Researcher: The binder covers a surface where the target's loops meet its helices, mixing acidic, basic and hydrophobic patches. The target is a DUF7079 domain-containing protein from Pseudomonas, possibly just one domain of it, and the design is a 65-residue minibinder.

Target: MDLVDANRVQVWQALSELFLDTEMGDTTYEWVAQRISQSGYTLQQLQSILWNEVYPVLQGNLKSMVGEWAGWTDEFLVEHIVVREYAATAPHNSRIGEEINRCWEQIVVRLAPR

Starting binder: QSIEEFLEILEKRSPASLLRRLRIIRLFIEDEDEDEDEDEDDREVARQARRYYPYYERYYRRRNQ

Predicted structure:
């Protein structure tokens, strides 16, 4: 599970859903939660990936008045997102950071240990 | 012209897309907390949010009818 591979890209793809310019519903939250729970990453690792790898690249999508709402390709994510060392993280103290954290909390409640 | 392109895009957005954009716009317009420091030019984002808000609100109301 430590390899930078298709598994990491699938996590990036799932987490990218939080940054689309469209409101997420229960089905999307469940899909994202299922994808990342199947990844083998711990919650702490997933939080690090979200806040340190995905957020810096995609948070600007929500600052645009017309953001992407259909999704990004695997190729785009691989080209722009960088793997980083895991670190303890907290949600960004910004307007976009709070919105992403709101969505993340919806996903976390669905991360069943089952 | 960017505004004409913008209006064409609004015609294609779903209610869910309009809803999230409105919520985010309101974060930048209605937040009067002068103690917040943002990592980018949030004043410019707020200015753009105020410019585009009436269009998003109007289109959302029509689609939510």
């Amino acid at each position: 599970m430590d390899l930078v591979d298709a598994n990491r890209v699938q996590v990036w793809q799932a987490l990218s859903e939080l940054f689309l310019d469209t409101e997420m519903g229960d089905t999307t939250y469940e899909w994202v939660a299922q994808r990342i729970s199947q990844s083998g990453y711990t919650l702490q690792q997933l939080q690090s990936i979200l806040w340190n790898e995905v957020y810096p690249v995609l948070q600007g999508n929500l600052k645009s008045m017309v953001g992407e709402w259909a999704g990004w390709t695997d190729e785009f994510l691989v080209e722009h997102i960088v793997v980083r060392e895991y670190a303890a993280t907290a949600p960004h103290n910004s307007r976009i950071g709070e919105e992403i954290n709101r969505c993340w909390e919806q996903i976390v409640v669905r991360l069943a240990p089952r | 012209q960017s505004i004409e392109e913008f209006l064409e895009i609004l015609e294609k957005r779903s209610p869910a897309s309009l809803l999230r954009r409105l919520r985010i716009i309101r974060l930048f317009i209605e937040d009067e907390d002068e103690d917040e420091d943002e990592d980018e030019d949030d004043r410019e984002v707020a200015r753009q949010a105020r410019r585009y808000y009436p269009y998003y609100e109007r289109y959302y109301r029509r689609r939510n009818q």

How do they fit together?

Modeller: The binder's first helix lies against target Val66 and Trp69. Its second runs past target Asp21, Glu23, Leu62 and Glu99, an acidic loop approaches target Arg95, and the third helix covers target Lys63 and Met65. All structures and binding effects here are computed estimates that only experiments could confirm.

Researcher: Binder Arg21 forms a salt bridge with target Asp21, packs against it and Met65, and hydrogen-bonds to the backbone of Leu62 and Ser64. Arg21Tyr: good idea or bad idea for binding?

Modeller: Bad idea; predicted binding drops sharply, and no reliable pose emerges. Tyrosine probably cannot replace a charged group that donates hydrogen bonds to both loops.

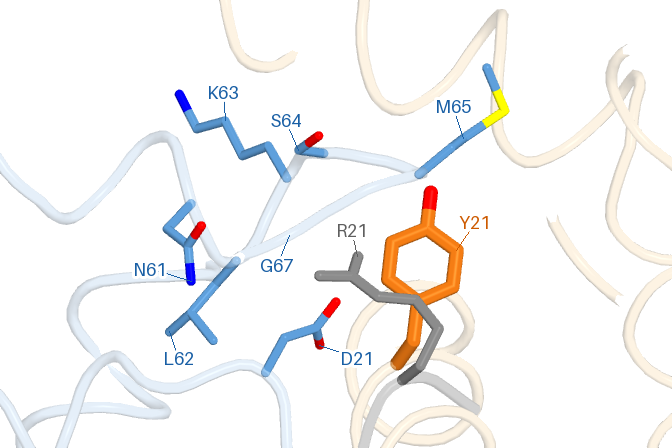
Arg21Tyr near target Asp21, Leu62, Ser64 and Met65, with the old side chain gray, the new orange and target residues blue. These views use one predicted model apiece and draw its polar contacts as dashes; the text counts only contacts that most of the models share.

Researcher: Back on the starting design, how does Arg21Gln/Asp39Ala/Gln48Phe look? Besides that arginine, it changes binder Asp39, which has no lasting contact, and Gln48, which rests on target Met65.

Modeller: Poor; modelled binding deteriorates greatly, with no dependable placement. Losing the arginine is a plausible cause, but the three mutations cannot be separated.

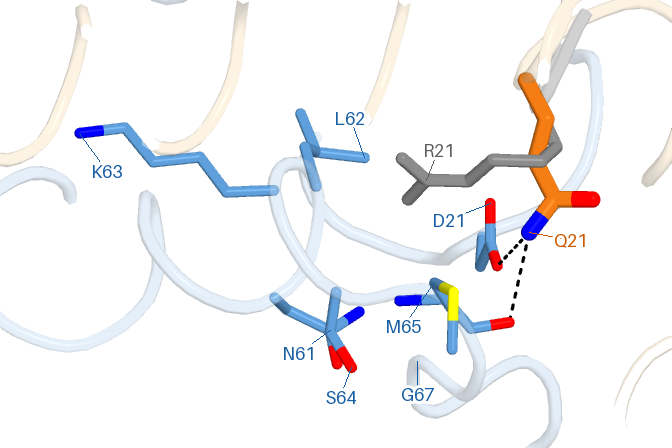
Arg21Gln with target Asp21, Leu62, Ser64 and Met65.

Researcher: Glu36, in the binder's acidic loop, makes no consistent contact. Is Glu36Trp predicted to strengthen or weaken binding?

Modeller: To strengthen it, so this becomes the current lead. The tryptophan lies against target Asn93, Ser94, Arg95 and Glu98. Its broad ring likely covers surface that glutamate left unused, since even polar residues offer carbon atoms to pack against.

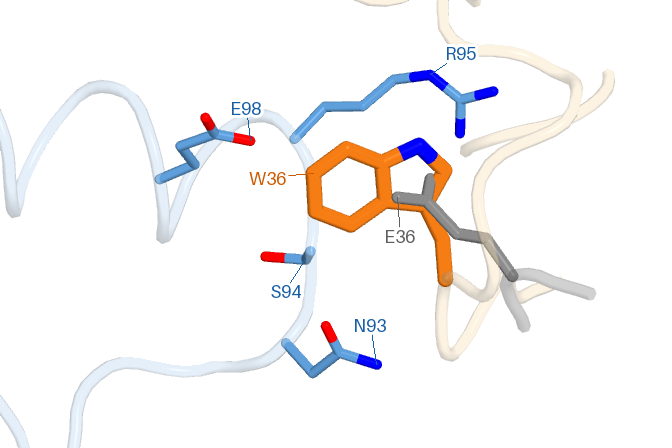
Glu36Trp with target Asn93, Ser94, Arg95 and Glu98.

Researcher: Arg13, after the binder's first helix, pairs with target Asp21, hydrogen-bonds to the backbone of Asp21 and Gly67, and leans on Trp69. What does Arg13Gln do?

Modeller: It weakens predicted binding. Glutamine only grazes target Val66, apparently lacking the reach and charge to maintain those links. Arg13 stays.

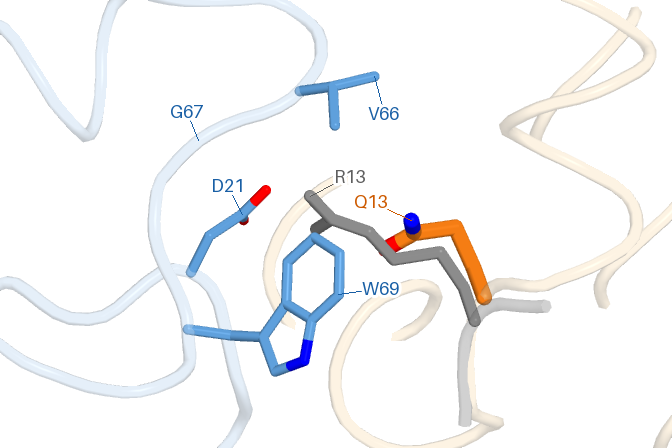
Arg13Gln with target Asp21, Val66, Gly67 and Trp69.

Researcher: In the current lead, the binder's loop residue Asp39 forms a salt bridge with target Lys63. Is Asp39Glu a gain-of-affinity mutation?

Modeller: Yes, predicted affinity improves, and it is carried forward. Glutamate keeps the bridge and also touches target Ser94, while binder Asp41 now packs against Lys63. The extra methylene may let the loop settle more comfortably.

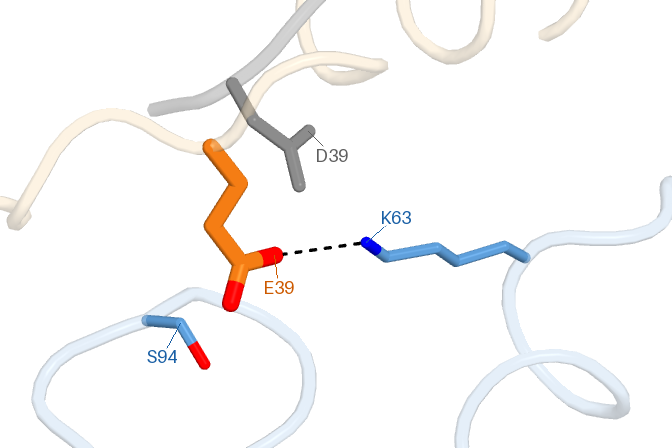
Asp39Glu with target Lys63 and Ser94.

Researcher: Binder Leu27 packs against target Arg95 and shares a backbone hydrogen bond with it, Asp35 has one with Asn93, and Asp41 packs and pairs with Lys63. Leu27Phe/Asp35Glu/Asp41Ala: good idea or bad?

Modeller: Bad; computed binding falls steeply and the pose becomes uncertain. Crowding near Arg95 or the loss of a charged partner for Lys63 could be responsible, but this step isolates neither.

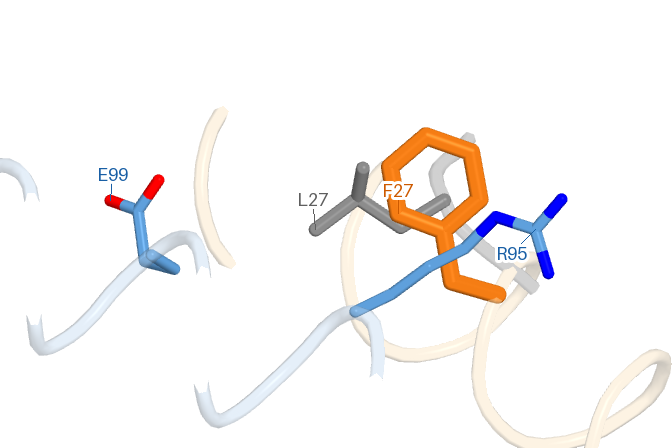
Leu27Phe with target Arg95 and Glu99.

Researcher: How does Lys12Arg/Ile25Ala/Trp36Glu look? Binder Lys12 brushes target Trp69, Ile25 rests on Met65, and Trp36 covers Asn93 through Arg95 plus Glu98.

Modeller: Poor; predicted binding deteriorates. Arg12 still only brushes Trp69, while Ala25 and Glu36 hold no regular contact. Removing the tryptophan is a likely contributor, given its earlier benefit.

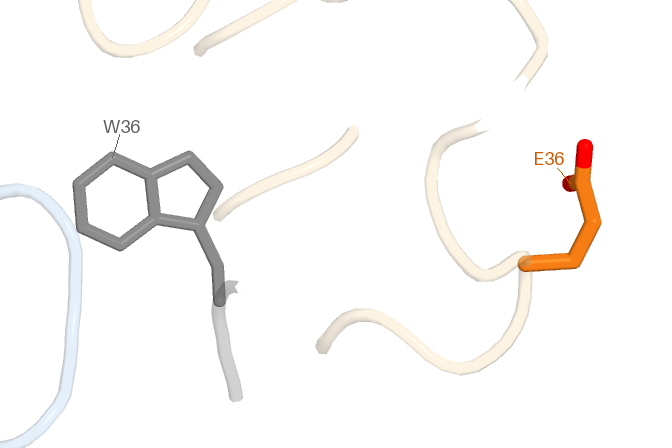
Trp36Glu, with the old binder laid onto the new pose and no target residue close enough to draw.

Researcher: Arg20, on the binder's second helix, hydrogen-bonds to the backbone of target Leu18 and Leu20, bridges to Glu99, and packs against Thr22, Glu23 and Leu62. Is Arg20Ser predicted to strengthen or weaken binding?

Modeller: To weaken it greatly. Serine contacts only target Thr22. It seems too short to fill the site, and it has no charge to offer Glu99.

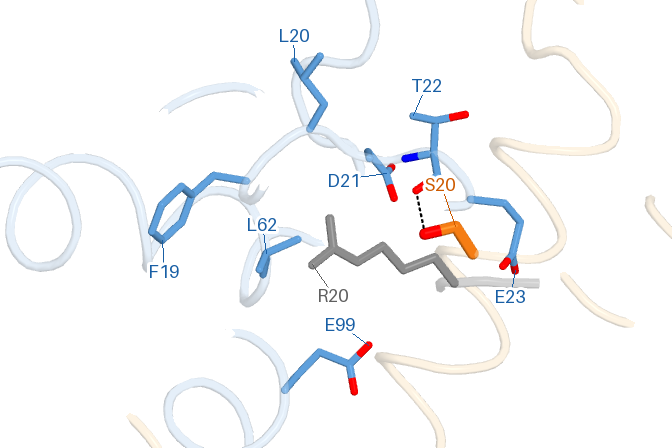
Arg20Ser with target Leu20, Thr22, Glu23, Leu62 and Glu99.

Researcher: What does Ile25Ala do alone, trimming that second-helix side chain where it meets target Met65?

Modeller: Nothing notable; modelled binding holds steady, and the current lead stands. The Met65 contact disappears but looks dispensable, perhaps because the binder's third helix also covers that residue. This points to the other mutations for the decline with Lys12Arg/Ile25Ala/Trp36Glu.

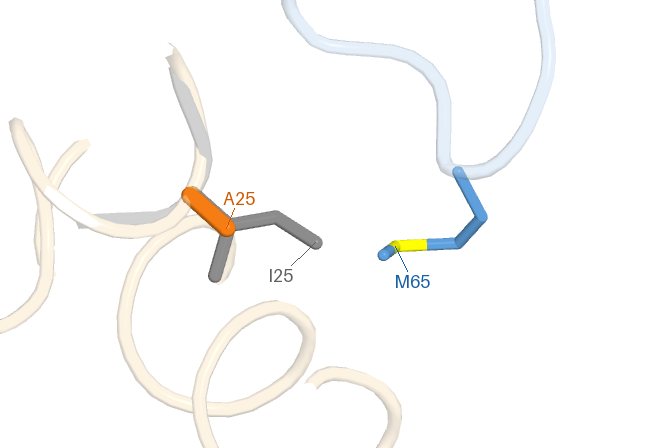
Ile25Ala with target Met65.

Researcher: Val45, on the binder's third helix, packs against target Lys63. Is Val45Ser a gain-of-affinity mutation?

Modeller: No, it greatly reduces predicted affinity, leaving no trustworthy pose. Lysine has a long hydrocarbon stem, which presumably suits valine better than a small polar neighbor.

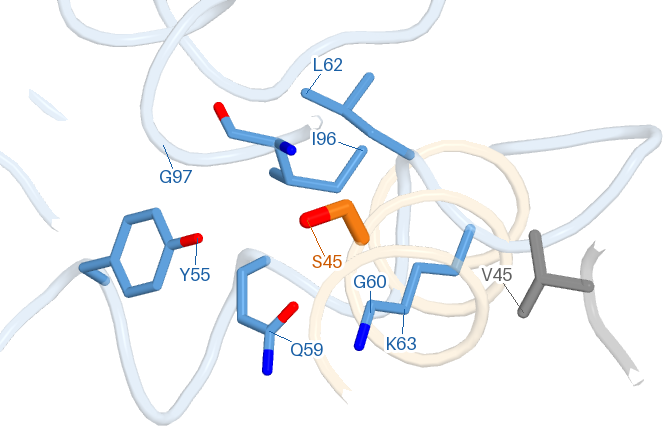
Val45Ser laid onto the earlier design's pose, near target Leu62, Lys63 and Ile96.

Researcher: Arg23, on the binder's second helix, forms salt bridges with target Glu23 and Glu99 but lies against the like-charged Arg102. Arg23Met: good idea or bad?

Modeller: Bad; expected binding drops a long way. Methionine loses the bridges and scarcely reaches Arg102. Attraction to the glutamates evidently outweighs any repulsion from the target's arginine.

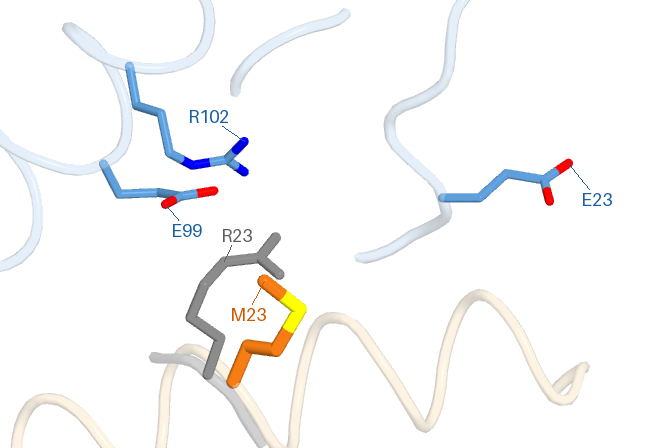
Arg23Met with target Glu23, Glu99 and Arg102.

Researcher: On the binder's first helix, Phe6 and Ile9 lean on target Val66, while Glu8 has no stable contact. How does Phe6Val/Glu8Arg/Ile9Tyr look?

Modeller: Promising: predicted binding improves, and all three enter the current lead. Tyr9 hydrogen-bonds to target Asp21 and packs against it, Val66 and Trp69. Val6 hardly meets Val66, and Arg8 stays unengaged. Binder Arg13 loses its Asp21 salt bridge but gains a hydrogen bond to Thr22. Tyrosine's ring and hydroxyl seem suited to this mixed patch, though its contribution is not isolated.

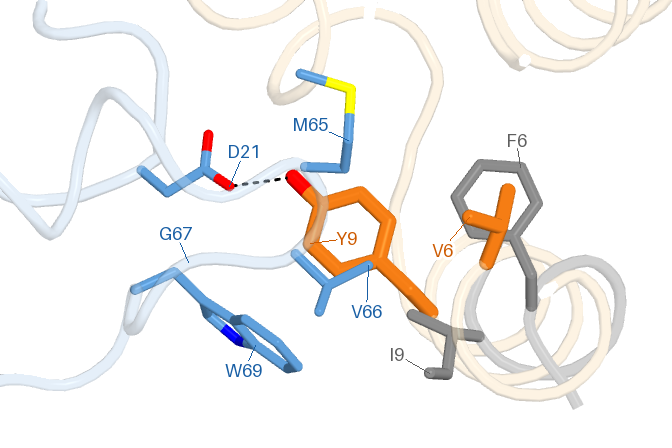
Ile9Tyr and Phe6Val with target Asp21, Val66 and Trp69.

Researcher: Tyr52, on the binder's third helix, lies against target Met65. Is Tyr52Arg predicted to strengthen or weaken binding?

Modeller: To weaken it severely, with no convincing pose. Methionine packs well against aromatic rings, and a flexible, charged side chain is probably a poor substitute.

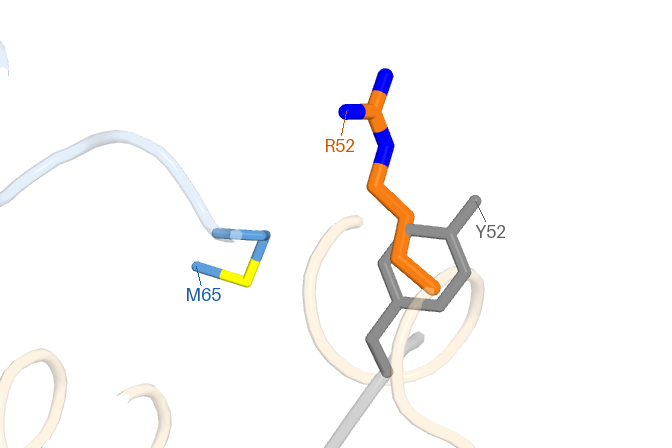
Tyr52Arg laid onto the earlier design's pose, beside target Met65.

Researcher: Returning to binder Val45 and its packing against target Lys63, what does Val45Thr do?

Modeller: It weakens computed binding drastically, and the placement is again unreliable. Threonine nearly matches valine's shape, with a hydroxyl replacing a methyl. Taken with serine, that suggests polarity is the problem.

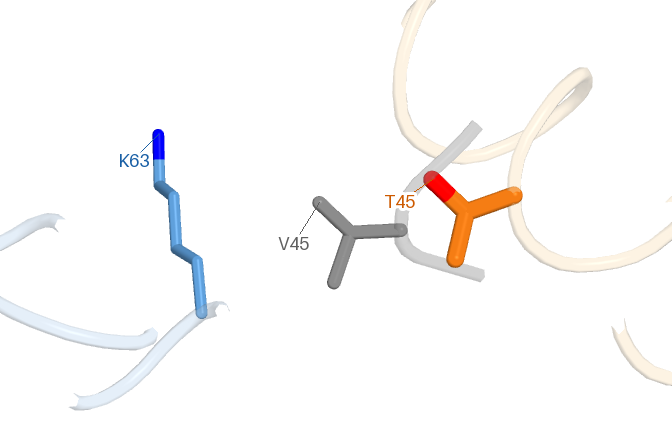
Val45Thr laid onto the earlier design's pose, beside target Lys63.

Researcher: Binder Arg21 still links target Asp21 to the Leu62 and Ser64 backbone and touches Met65. Is Arg21Pro a gain-of-affinity mutation?

Modeller: No, predicted affinity falls heavily, without a credible pose. Like tyrosine and glutamine, proline lacks the charged group that appears to anchor this site, and it may also distort the helix.

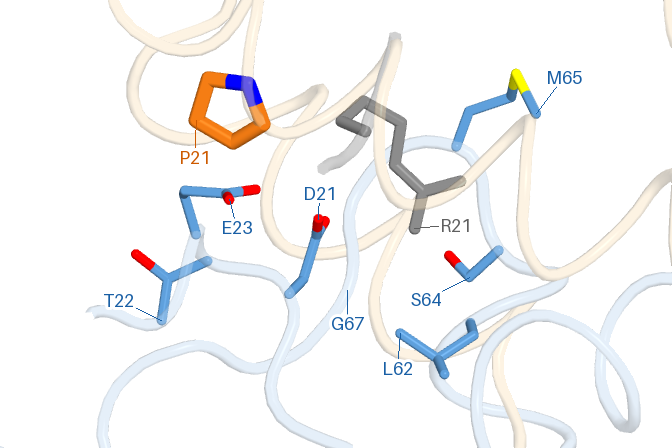
Arg21Pro laid onto the earlier design's pose, near target Asp21, Leu62, Ser64 and Met65.

Researcher: Gln1, at the binder's tip, touches target Met65 and hydrogen-bonds to the Val66 backbone. Gln1Leu: good idea or bad?

Modeller: Neither, really. Predicted binding holds steady, and Gln1 stays. Leucine packs against Met65 and Val66, which may offset the lost hydrogen bond.

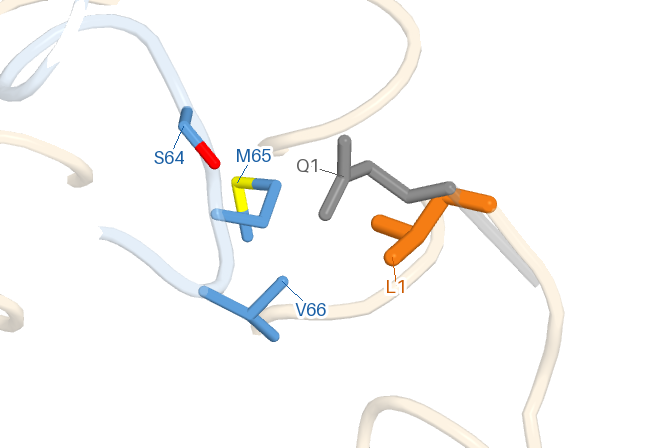
Gln1Leu with target Ser64, Met65 and Val66.

Researcher: Ser17, early in the binder's second helix, makes a backbone-to-backbone hydrogen bond with target Glu23. How does Ser17Tyr look?

Modeller: Poor; modelled binding deteriorates. That bond is lost, and tyrosine merely skims target Thr22 and Glu23. Its bulk may keep the backbones apart.

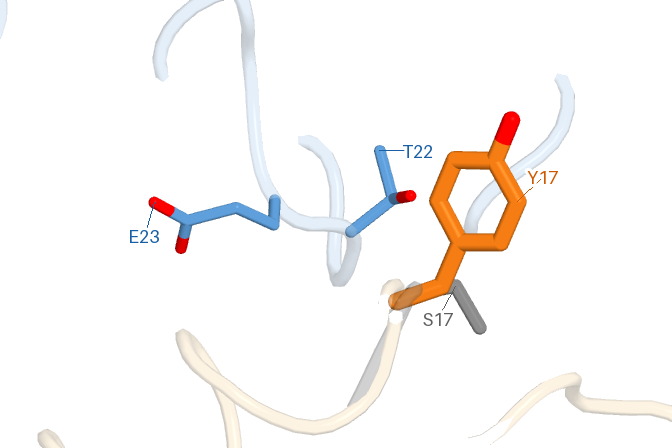
Ser17Tyr with target Thr22 and Glu23.

Researcher: The binder's loop residue Asp37 packs against target Asn93 and hydrogen-bonds to it through both backbone and side chain. Is Asp37Asn predicted to strengthen or weaken binding?

Modeller: Neither; predicted binding stays about the same, so Asp37 is kept. Asparagine preserves the backbone bond and packing, suggesting that the charge and the other hydrogen bond matter little.

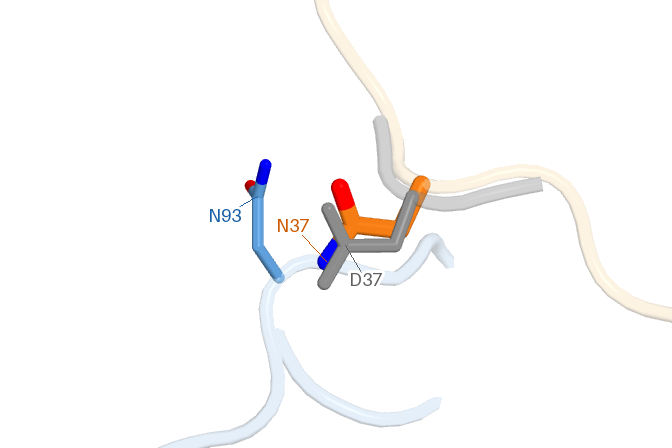
Asp37Asn with target Asn93.

Researcher: Which design comes out best overall?

Modeller: The one carrying Phe6Val/Glu8Arg/Ile9Tyr/Glu36Trp/Asp39Glu. It is predicted to bind far better than the start, with a confidently modelled interface.

Its sequence: QSIEEVLRYLEKRSPASLLRRLRIIRLFIEDEDEDWDEEEDDREVARQARRYYPYYERYYRRRNQ

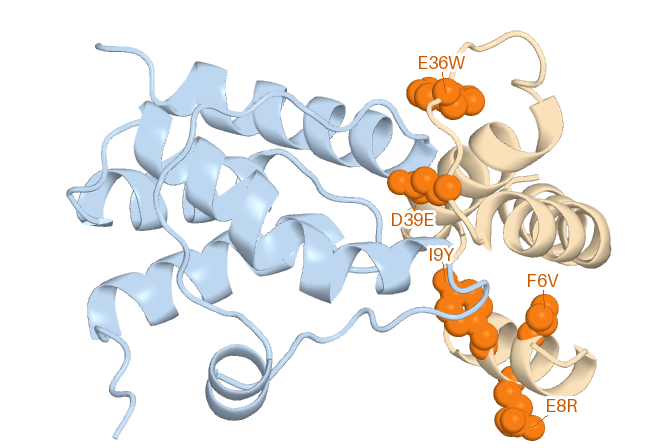
The final complex, with the target pale blue, the binder pale orange and side chains that differ from the start as orange spheres.

Researcher: What does this target want from a binder?

Modeller: The predictions favor arginines at binder positions 20, 21 and 23, pairing with target Asp21, Glu23 and Glu99, with the first two also reaching the target's backbone. Arg13 is preferred over glutamine beside them. They favor nonpolar valine at 45 against target Lys63, an aromatic ring at 52 against Met65, and a small residue at 17.

In the binder's loop, they favor tryptophan at 36 over the target's Asn93 to Glu98 patch and glutamate at 39 for Lys63. Tyrosine at 9 looks useful, though it is seen only alongside Val6 and Arg8. Positions 1, 25 and 37 tolerate the mutations tried. The predictions argue against removing the central arginines, putting a hydroxyl at 45 or a charge at 52, and adding bulk at 17.